Substitutions in a nanobody against a SnoaL-like domain-containing protein

The target is a SnoaL-like domain-containing protein from Gammaproteobacteria: MTTSETTIRAYIDAYNAFDIGKMCSLMHDDILFENITGEAVNLRTSGLDEFRQTAEQGKVWFSERLQTIKRIEDAGSHNVVEISYTAIVAVDLPNGLKKGDDLSLEGVSHFYITDGKISILRDFS

The starting nanobody, numbered sequentially along its chain, is: QVQLVESGGGLVQAGGSLRLSCGASGTLSDFFNTGWYRQASGKQRELVASIDMFGKTNYADSVKGRFTISRDNAKNTVYLQMNSLKPEDTAVYYCKATIIVRPPSLHYWGQGTQVTVSS

Folding the sequences together gives this model.
């Protein structure tokens, strides 16, 4: 297992454990994070403070969440990580999902890793 | 259930101003991104302006200097101030909000409000 794969798996484990501190410890101080749908950037954060605030807010929607790695592909400049996502809704959502409902979706993340830490993370859905 | 509701559209003369409002029955400050999109007859829906949870804004080139997006978290409302309106600004304007940032993101649209700019 490469150093990059070790970092990616540690990050996903921390995400699944709701451990924002551990997630941040795996990132560079100047981390660039983007959440993308199609061609649209829904949110871009620069630096750990903005990433932490985003990640903390992201915890409130689900009582359980699980990203499962389906595949990690080395694309040279970054790793392409295919995931399946499952979660249990913690609060009623505007789209009609109710507290206790299951959510199951697919996604892709691009991890750019420099010196064993994440420098850019792009989440596609 | 949280719903997004636009208001403030209408008919206005070229050079005039309108202020659009997007309210929610829930808390807009929990949304990672809120924005205004517009769709003119026969065209694709396009981004006009957006504001993120940190207050950072983005504008389409066609509206820079004329339109201003802002958010009032106490009122759970996002505003689009539209000045120096042109006939080409005529469209249905939609509010969009995004929550849940780590895959997946969920996107919510309002019903739209018509803006018509007469020459």
């Amino acid at each position: 297992m490469t150093t990059s794969e070790t970092t990616i798996r540690a990050y996903i484990d921390a995400y699944n454990a709701f451990d924002i501190g551990k997630m941040c410890s795996l990132m560079h101080d100047d981390i660039l994070f983007e959440n993308i749908t199609g061609e649209a950037v829904n949110l871009r954060t620069s630096g750990l403070d903005e990433f932490r605030q985003t990640a903390e807010q992201g915890k409130v929607w689900f009582s359980e969440r699980l990203q499962t790695i389906k595949r990690i592909e080395d694309a040279g400049s970054h790793n392409v990580v295919e995931i399946s996502y499952t979660a249990i809704v913690a609060v009623d959502l505007p789209n009609g999902l109710k507290k206790g409902d299951d959510l199951s979706l697919e996604g892709v993340s691009h991890f750019y890793i420099t010196d064993g830490k994440i420098s850019i993370l792009r989440d596609f859905s | 259930q949280v719903q997004l509701v636009e208001s403030g559209g209408g008919l206005v003369q070229a050079g005039g101003s309108l202020r659009l409002s997007c309210g929610a029955s829930g808390t807009l400050s929990d949304f990672f991104n809120t924005g205004w999109y517009r769709q003119a007859s026969g065209k694709q829906r396009e981004l006009v302006a957006s504001i993120d949870m940190f207050g950072k804004t983005n504008y389409a080139d066609s509206v820079k200097g004329r339109f201003t997006i802002s958010r009032d978290n106490a009122k759970n409302t996002v505003y689009l101030q539209m000045n120096s309106l042109k006939p080409e600004d005529t469209a249905v304007y939609y509010c969009k909000a995004t929550i849940i940032v780590r895959p997946p993101s969920l996107h919510y649209w309002g019903q739209g409000t018509q803006v018509t700019v007469s020459s």

All structures and outcomes here are computed predictions, and none rests on a binding measurement.

1. The first candidate changes binder proline 103 to alanine and leucine 106 to glutamate, both in CDR3. This variant is predicted to bind the target worse than the starting design. Pro103 rests against target Ile83, whereas Ala103 meets target Ser125. Leu106 only grazes target Leu93 and Asn95, while Glu106 lies against target Pro94 and Asn95. Losing the rigid proline ring may loosen the loop, although either substitution could be responsible. Neither is kept.

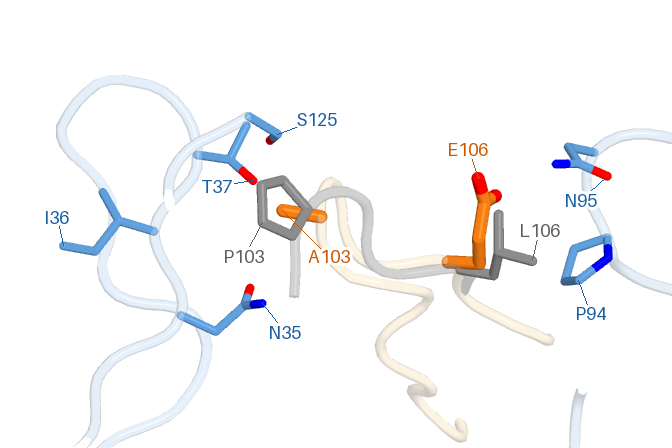
Proline 103 to alanine and leucine 106 to glutamate near target Pro94, Asn95 and Ser125, with the old binder overlaid on the new pose, old side chains gray, new ones orange and target residues blue. These views use one predicted model apiece and draw its polar contacts as dashes; the text goes by what most predictions agree on, which may be fewer bonds.

2. Methionine 53 to histidine in CDR2 is paired with tyrosine 108 to methionine in CDR3. The variant is expected to show weaker binding than the starting design. Met53 lies against target Gln53 and Thr54; His53 touches target Leu43 and hydrogen-bonds to Thr54 and Gln57. Met108 retains the tyrosine's contact with target Pro94 but loses Asn95. The new polar bonds apparently do not compensate for the altered packing, and both substitutions are dropped.

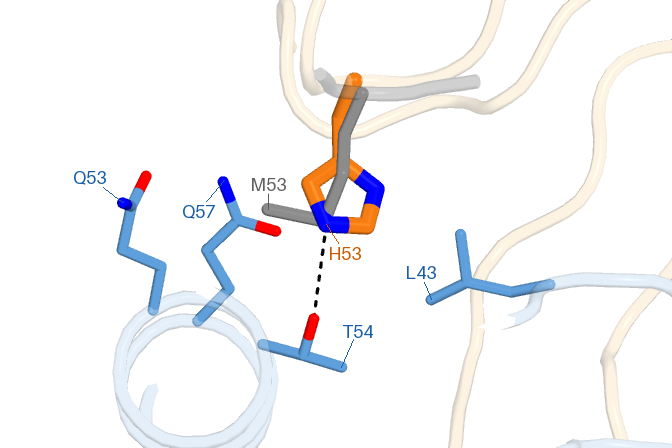
Methionine 53 to histidine, with target Leu43, Gln53, Thr54 and Gln57.

3. With aspartate 30 to arginine in CDR1 and isoleucine 99 to serine in CDR3 installed, the nanobody is predicted to be an inferior binder. Asp30 only brushes target Gln57 and Trp61, and Arg30 gains a backbone hydrogen bond to that glutamine. Ser99, however, loses the isoleucine's contact with target Trp61 and finds no stable replacement. A small polar side chain probably covers this aromatic surface poorly. The starting design stands.

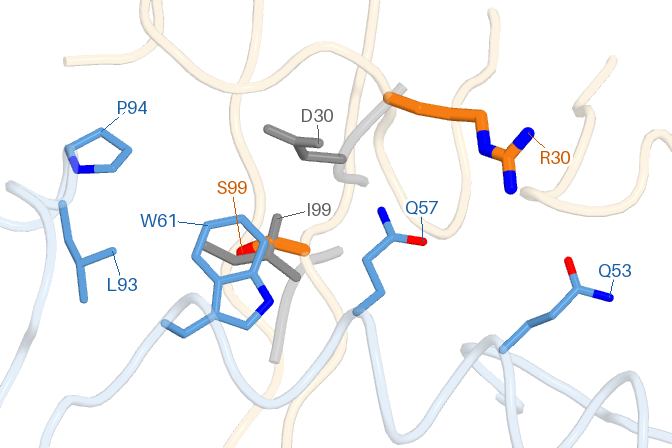
Aspartate 30 to arginine and isoleucine 99 to serine, with target Gln57, Trp61 and Pro94.

4. Leucine 106 to asparagine is tried alone in CDR3, and modelled binding holds steady. The leucine's marginal contacts with target Leu93 and Asn95 disappear, and the asparagine makes no lasting ones. Position 106 therefore seems to contribute little in this design. Leucine is retained.

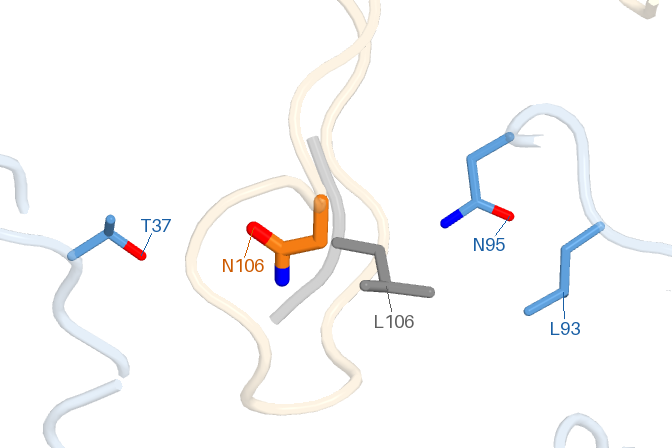
Leucine 106 to asparagine, with target Thr37, Leu93 and Asn95.

5. Aspartate 30 to leucine and isoleucine 99 to leucine leave the binder no more or less sticky in the prediction. Leu99 gives up target Trp61 and only skims Leu93 and Pro94, but Leu30 settles against the tryptophan that Asp30 hardly reaches. One hydrophobic contact may be replacing another. Neither substitution is carried forward.

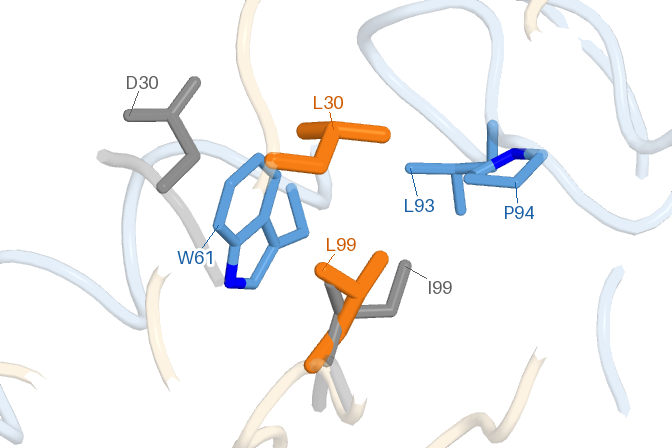
Aspartate 30 to leucine and isoleucine 99 to leucine near target Trp61, Leu93 and Pro94, with the old binder overlaid on the new pose.

6. The variant with phenylalanine 32 to asparagine in CDR1 and proline 104 to lysine in CDR3 is predicted to bind better. Asn32 exchanges aromatic packing against target Leu43, Thr54 and Gln57 for a hydrogen bond to Gln57. Pro104 touches target Tyr85 and Leu105; Lys104 lies along target Leu105, Glu106 and Ser125, bonds to the Glu106 backbone, and uses its own backbone to bond to target Asn35. Binder Val101, Pro103 and Ser105 also gain hydrogen bonds. Removing this proline may let the loop fit the target's strands more closely, though neither substitution is isolated. This becomes the best design so far.

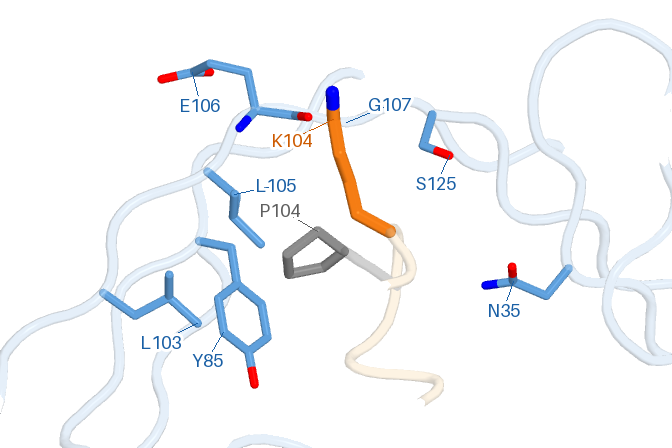
Proline 104 to lysine, with target Asn35, Tyr85, Leu105, Glu106 and Ser125.

7. The candidate with methionine 53 to glutamine and lysine 56 to valine, both in CDR2, is expected to bind more weakly than the best design so far. The new glutamine keeps target Leu43, loses Thr54 and replaces packing against Gln57 with a hydrogen bond. Val56 forfeits both the lysine's salt bridge to target Glu50 and its hydrogen bond to the backbone of target Arg44. A short, uncharged side chain can supply neither, which plausibly contributes to the decline. The pair is discarded.

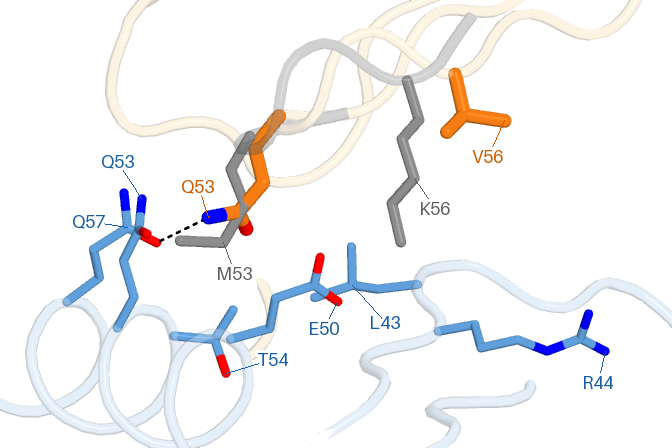
Methionine 53 to glutamine and lysine 56 to valine, with target Leu43, Arg44, Glu50 and Gln57.

8. With phenylalanine 31 to tyrosine in CDR1 and arginine 102 to aspartate in CDR3, the nanobody is computed to be an equivalent binder. Tyr31 largely withdraws from target Pro94. Arg102 contacts target Tyr11 and Phe33 and forms a salt bridge with Asp123; Asp102 instead touches target Tyr15 and puts a like charge near Asp123. The contacts do not explain this tolerance, but it suggests that the salt bridge is dispensable. Neither substitution is kept.

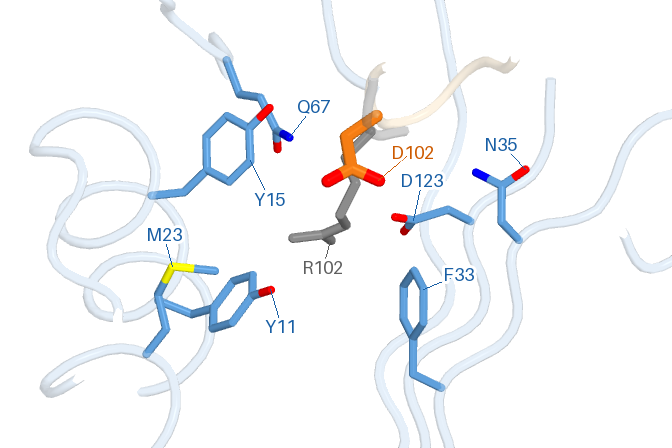
Arginine 102 to aspartate, with target Tyr11, Tyr15, Phe33 and Asp123.

9. Phenylalanine 54 to glutamine in CDR2 is tried with isoleucine 100 to valine in CDR3, and modelled binding drops sharply. Phe54 covers target Leu43, Thr45, Glu50 and Gln53, while Ile100 sits against target Asn35 and Leu43. The candidate cannot be placed reliably on the target, so its contacts are unknown. Both substitutions remove nonpolar bulk around target Leu43, a possible cause, and both are rejected.

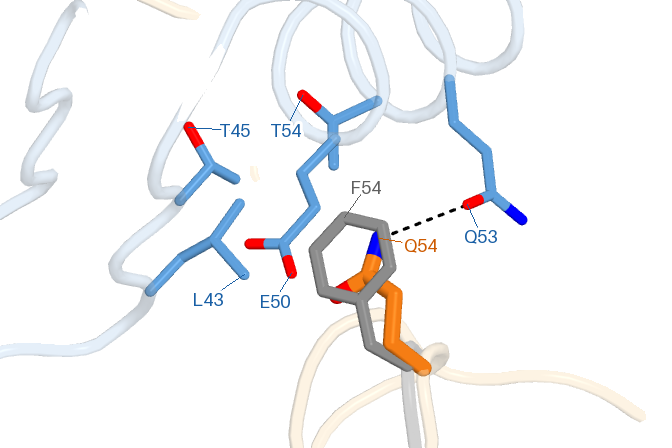
Phenylalanine 54 to glutamine, with target Leu43, Thr45, Glu50 and Gln53.

10. Serine 105 to threonine in CDR3 renders the binder less sticky in the model. Ser105 hydrogen-bonds to target Thr37 and Asn42, whereas Thr105 bonds to target Asn35 and Asn42. The backbone bonds from binder Val101 to target Tyr85 and from binder Pro103 to target Asn35 are lost, although Pro103 gains one to target Ser125. The branched side chain may nudge the loop out of position. Serine stays.

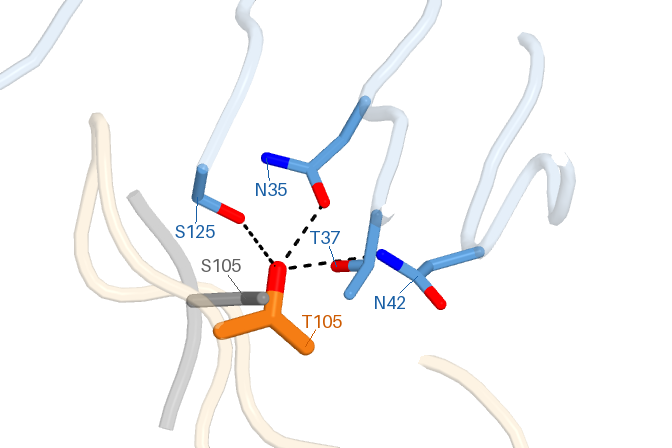
Serine 105 to threonine, with target Asn35, Thr37, Asn42 and Ser125.

11. The variant with phenylalanine 54 to tyrosine and isoleucine 99 to phenylalanine is predicted to bind far worse. Tyr54 keeps the ring's contacts and adds hydrogen bonds to target Thr54 and the Glu50 backbone. Phe99 adds target Leu93 to Trp61 and Pro94. Elsewhere, binder Met53, Val101 and Tyr108 lose interactions with target Thr54, Tyr85 and Pro94, respectively. The larger side chains may crowd the interface, but the contacts do not account for so large a decline. Neither is adopted.

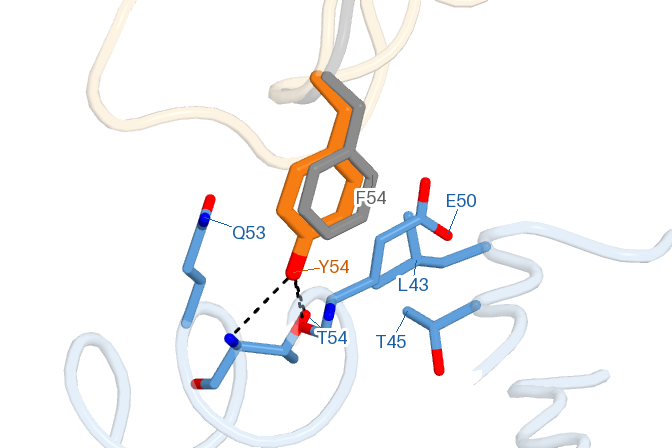
Phenylalanine 54 to tyrosine, with target Leu43, Thr45, Glu50, Gln53 and Thr54.

12. Valine 101 to leucine and arginine 102 to methionine, both in CDR3, are expected to give stronger binding than the best design so far. Leu101 loses the valine's backbone bond to target Tyr85 but reaches Trp61 as well as Phe62. Met102 gives up target Tyr11 and the Asp123 salt bridge, nestles among target Phe33, Phe51, Thr54 and Ala55, and bonds through its backbone to target Tyr15. Nonpolar side chains plausibly suit these aromatic surroundings. Both substitutions are carried forward.

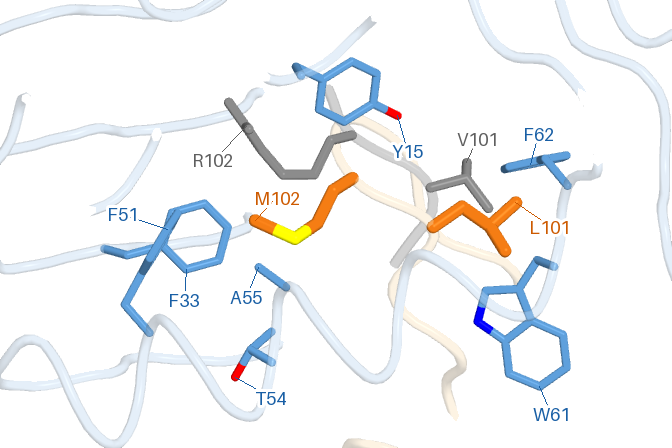
Valine 101 to leucine and arginine 102 to methionine, with target Tyr15, Phe33, Phe51, Trp61 and Phe62.

13. With methionine 102 to serine installed, the nanobody is predicted to be an equivalent binder. Ser102 loses the methionine's packing, keeps the backbone bond to target Tyr15 and adds hydrogen bonds to target Gln67 and Asp123. The site seems to accept polar bonding in place of hydrophobic filling, so the preceding gain cannot simply be credited to methionine's packing. Met102 remains.

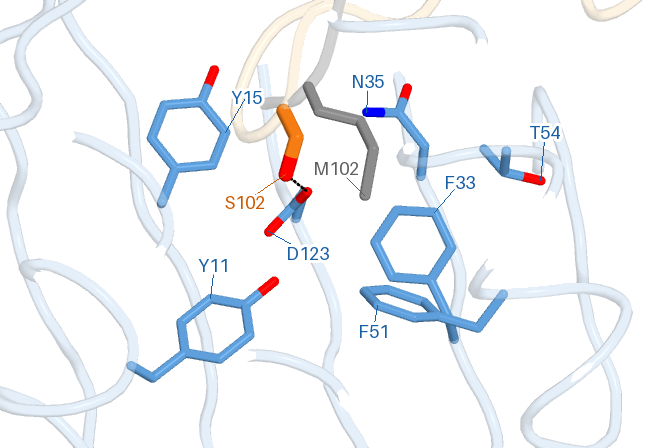
Methionine 102 to serine, with target Tyr15, Phe33, Phe51 and Asp123.

14. Serine 105 to asparagine is tried with tyrosine 108 to arginine, and computed binding holds steady. Asn105 keeps the serine's hydrogen bonds to target Thr37 and Ser125 and exchanges target Asn42 for Asn35. Arg108 lies against target Pro94, as the tyrosine does. Each replacement appears to do much the same job as its predecessor, and neither is kept.

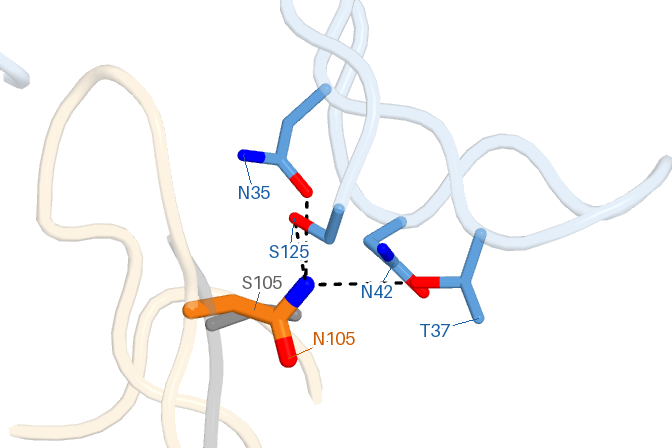
Serine 105 to asparagine, with target Asn35, Thr37, Asn42 and Ser125.

15. Lysine 104 to phenylalanine leaves predicted stickiness about the same. The ring loses the hydrogen bond to the backbone of target Glu106, but spreads over target Tyr85, Glu106 and Gly107 in addition to Leu105 and Ser125. Broader packing may offset the lost bond, and a positive charge seems unnecessary here. Lysine is retained.

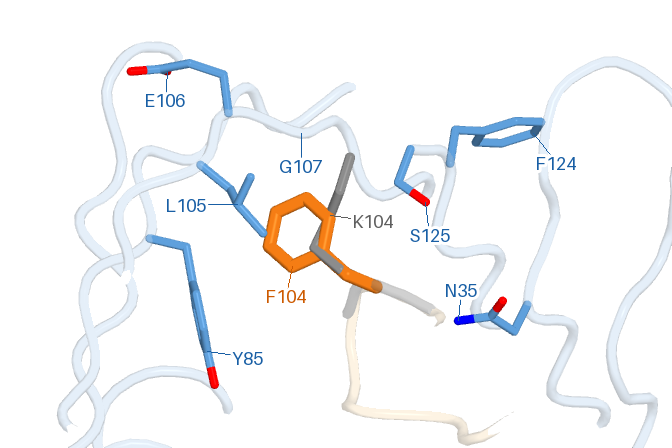
Lysine 104 to phenylalanine, with target Tyr85, Leu105, Glu106, Gly107 and Ser125.

16. The variant with lysine 56 to tyrosine and isoleucine 100 to lysine is predicted to bind far worse. No dependable structure of the complex emerges, so only the old contacts offer clues. Tyrosine cannot reproduce the salt bridge to target Glu50, and Lys100 brings a charge to where isoleucine fits against target Asn35 and Leu43. Either could be damaging, and both are discarded.

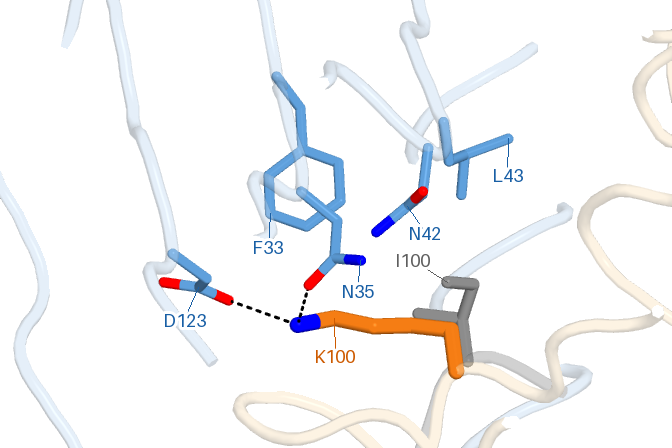
Isoleucine 100 to lysine, with target Phe33, Asn35, Asn42 and Leu43.

17. Isoleucine 99 to methionine is expected to give stronger binding than the best design so far. In that design Ile99 touches target Trp61, whereas Met99 spans Trp61 and Pro94. Binder Ser29 also gains a backbone bond to target Gln57, and binder Asp30 and Pro103 settle against target Trp61 and Ile83, respectively. The longer, flexible side chain probably bridges the tryptophan and proline without displacing its neighbors. The substitution is kept.

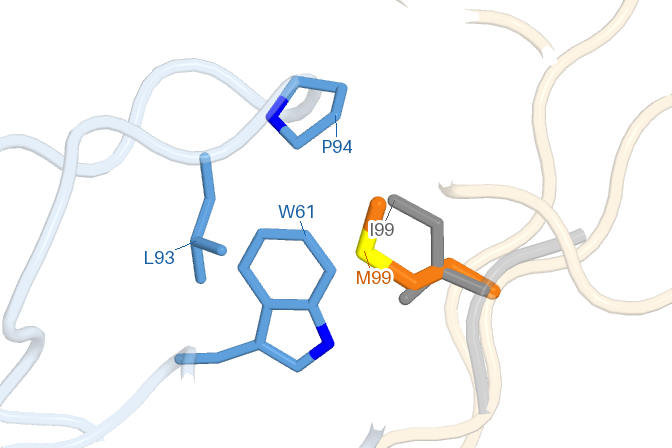
Isoleucine 99 to methionine, with target Trp61, Leu93 and Pro94.

The best design overall carries phenylalanine 32 to asparagine, isoleucine 99 to methionine, valine 101 to leucine, arginine 102 to methionine and proline 104 to lysine. It is predicted to bind far better than the starting nanobody, with a confidently modelled interface.

Its sequence is: QVQLVESGGGLVQAGGSLRLSCGASGTLSDFNNTGWYRQASGKQRELVASIDMFGKTNYADSVKGRFTISRDNAKNTVYLQMNSLKPEDTAVYYCKATMILMPKSLHYWGQGTQVTVSS

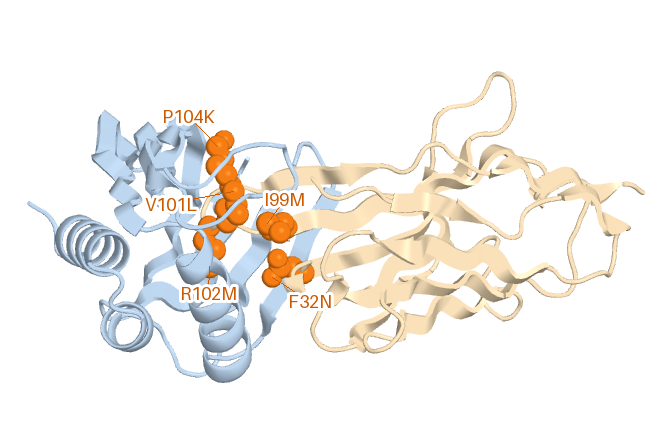
The whole final complex, with the target pale blue, the binder pale orange and side chains that differ from the start shown as orange spheres.

Against this target, the predictions favor a hydrophobic stretch in CDR3. Binder Met99 spans target Trp61 and Pro94, Ile100 fits against target Asn35 and Leu43, and Leu101 covers target Trp61 and Phe62. Only the benefit of Met99 is shown in isolation. Further along the binder's loop, the predictions support keeping Pro103 and allow methionine or serine at 102, lysine or phenylalanine at 104, and a hydrogen-bonding serine or asparagine at 105. In CDR2 they favor keeping nonpolar Met53 and Phe54 against the target surface formed by Leu43, Thr45, Glu50 and Gln53, with binder Lys56 paired to target Glu50. In CDR1, asparagine at 32 belongs to a favored pair.

The clearest single substitution to avoid is serine 105 to threonine. Evidence from paired substitutions also argues, less directly, against polar replacements at binder positions 53 and 54, loss of the lysine at 56, serine or phenylalanine at 99, and a smaller or charged residue at 100. Added hydrogen bonds do not reliably improve predicted binding when the surrounding packing is disturbed.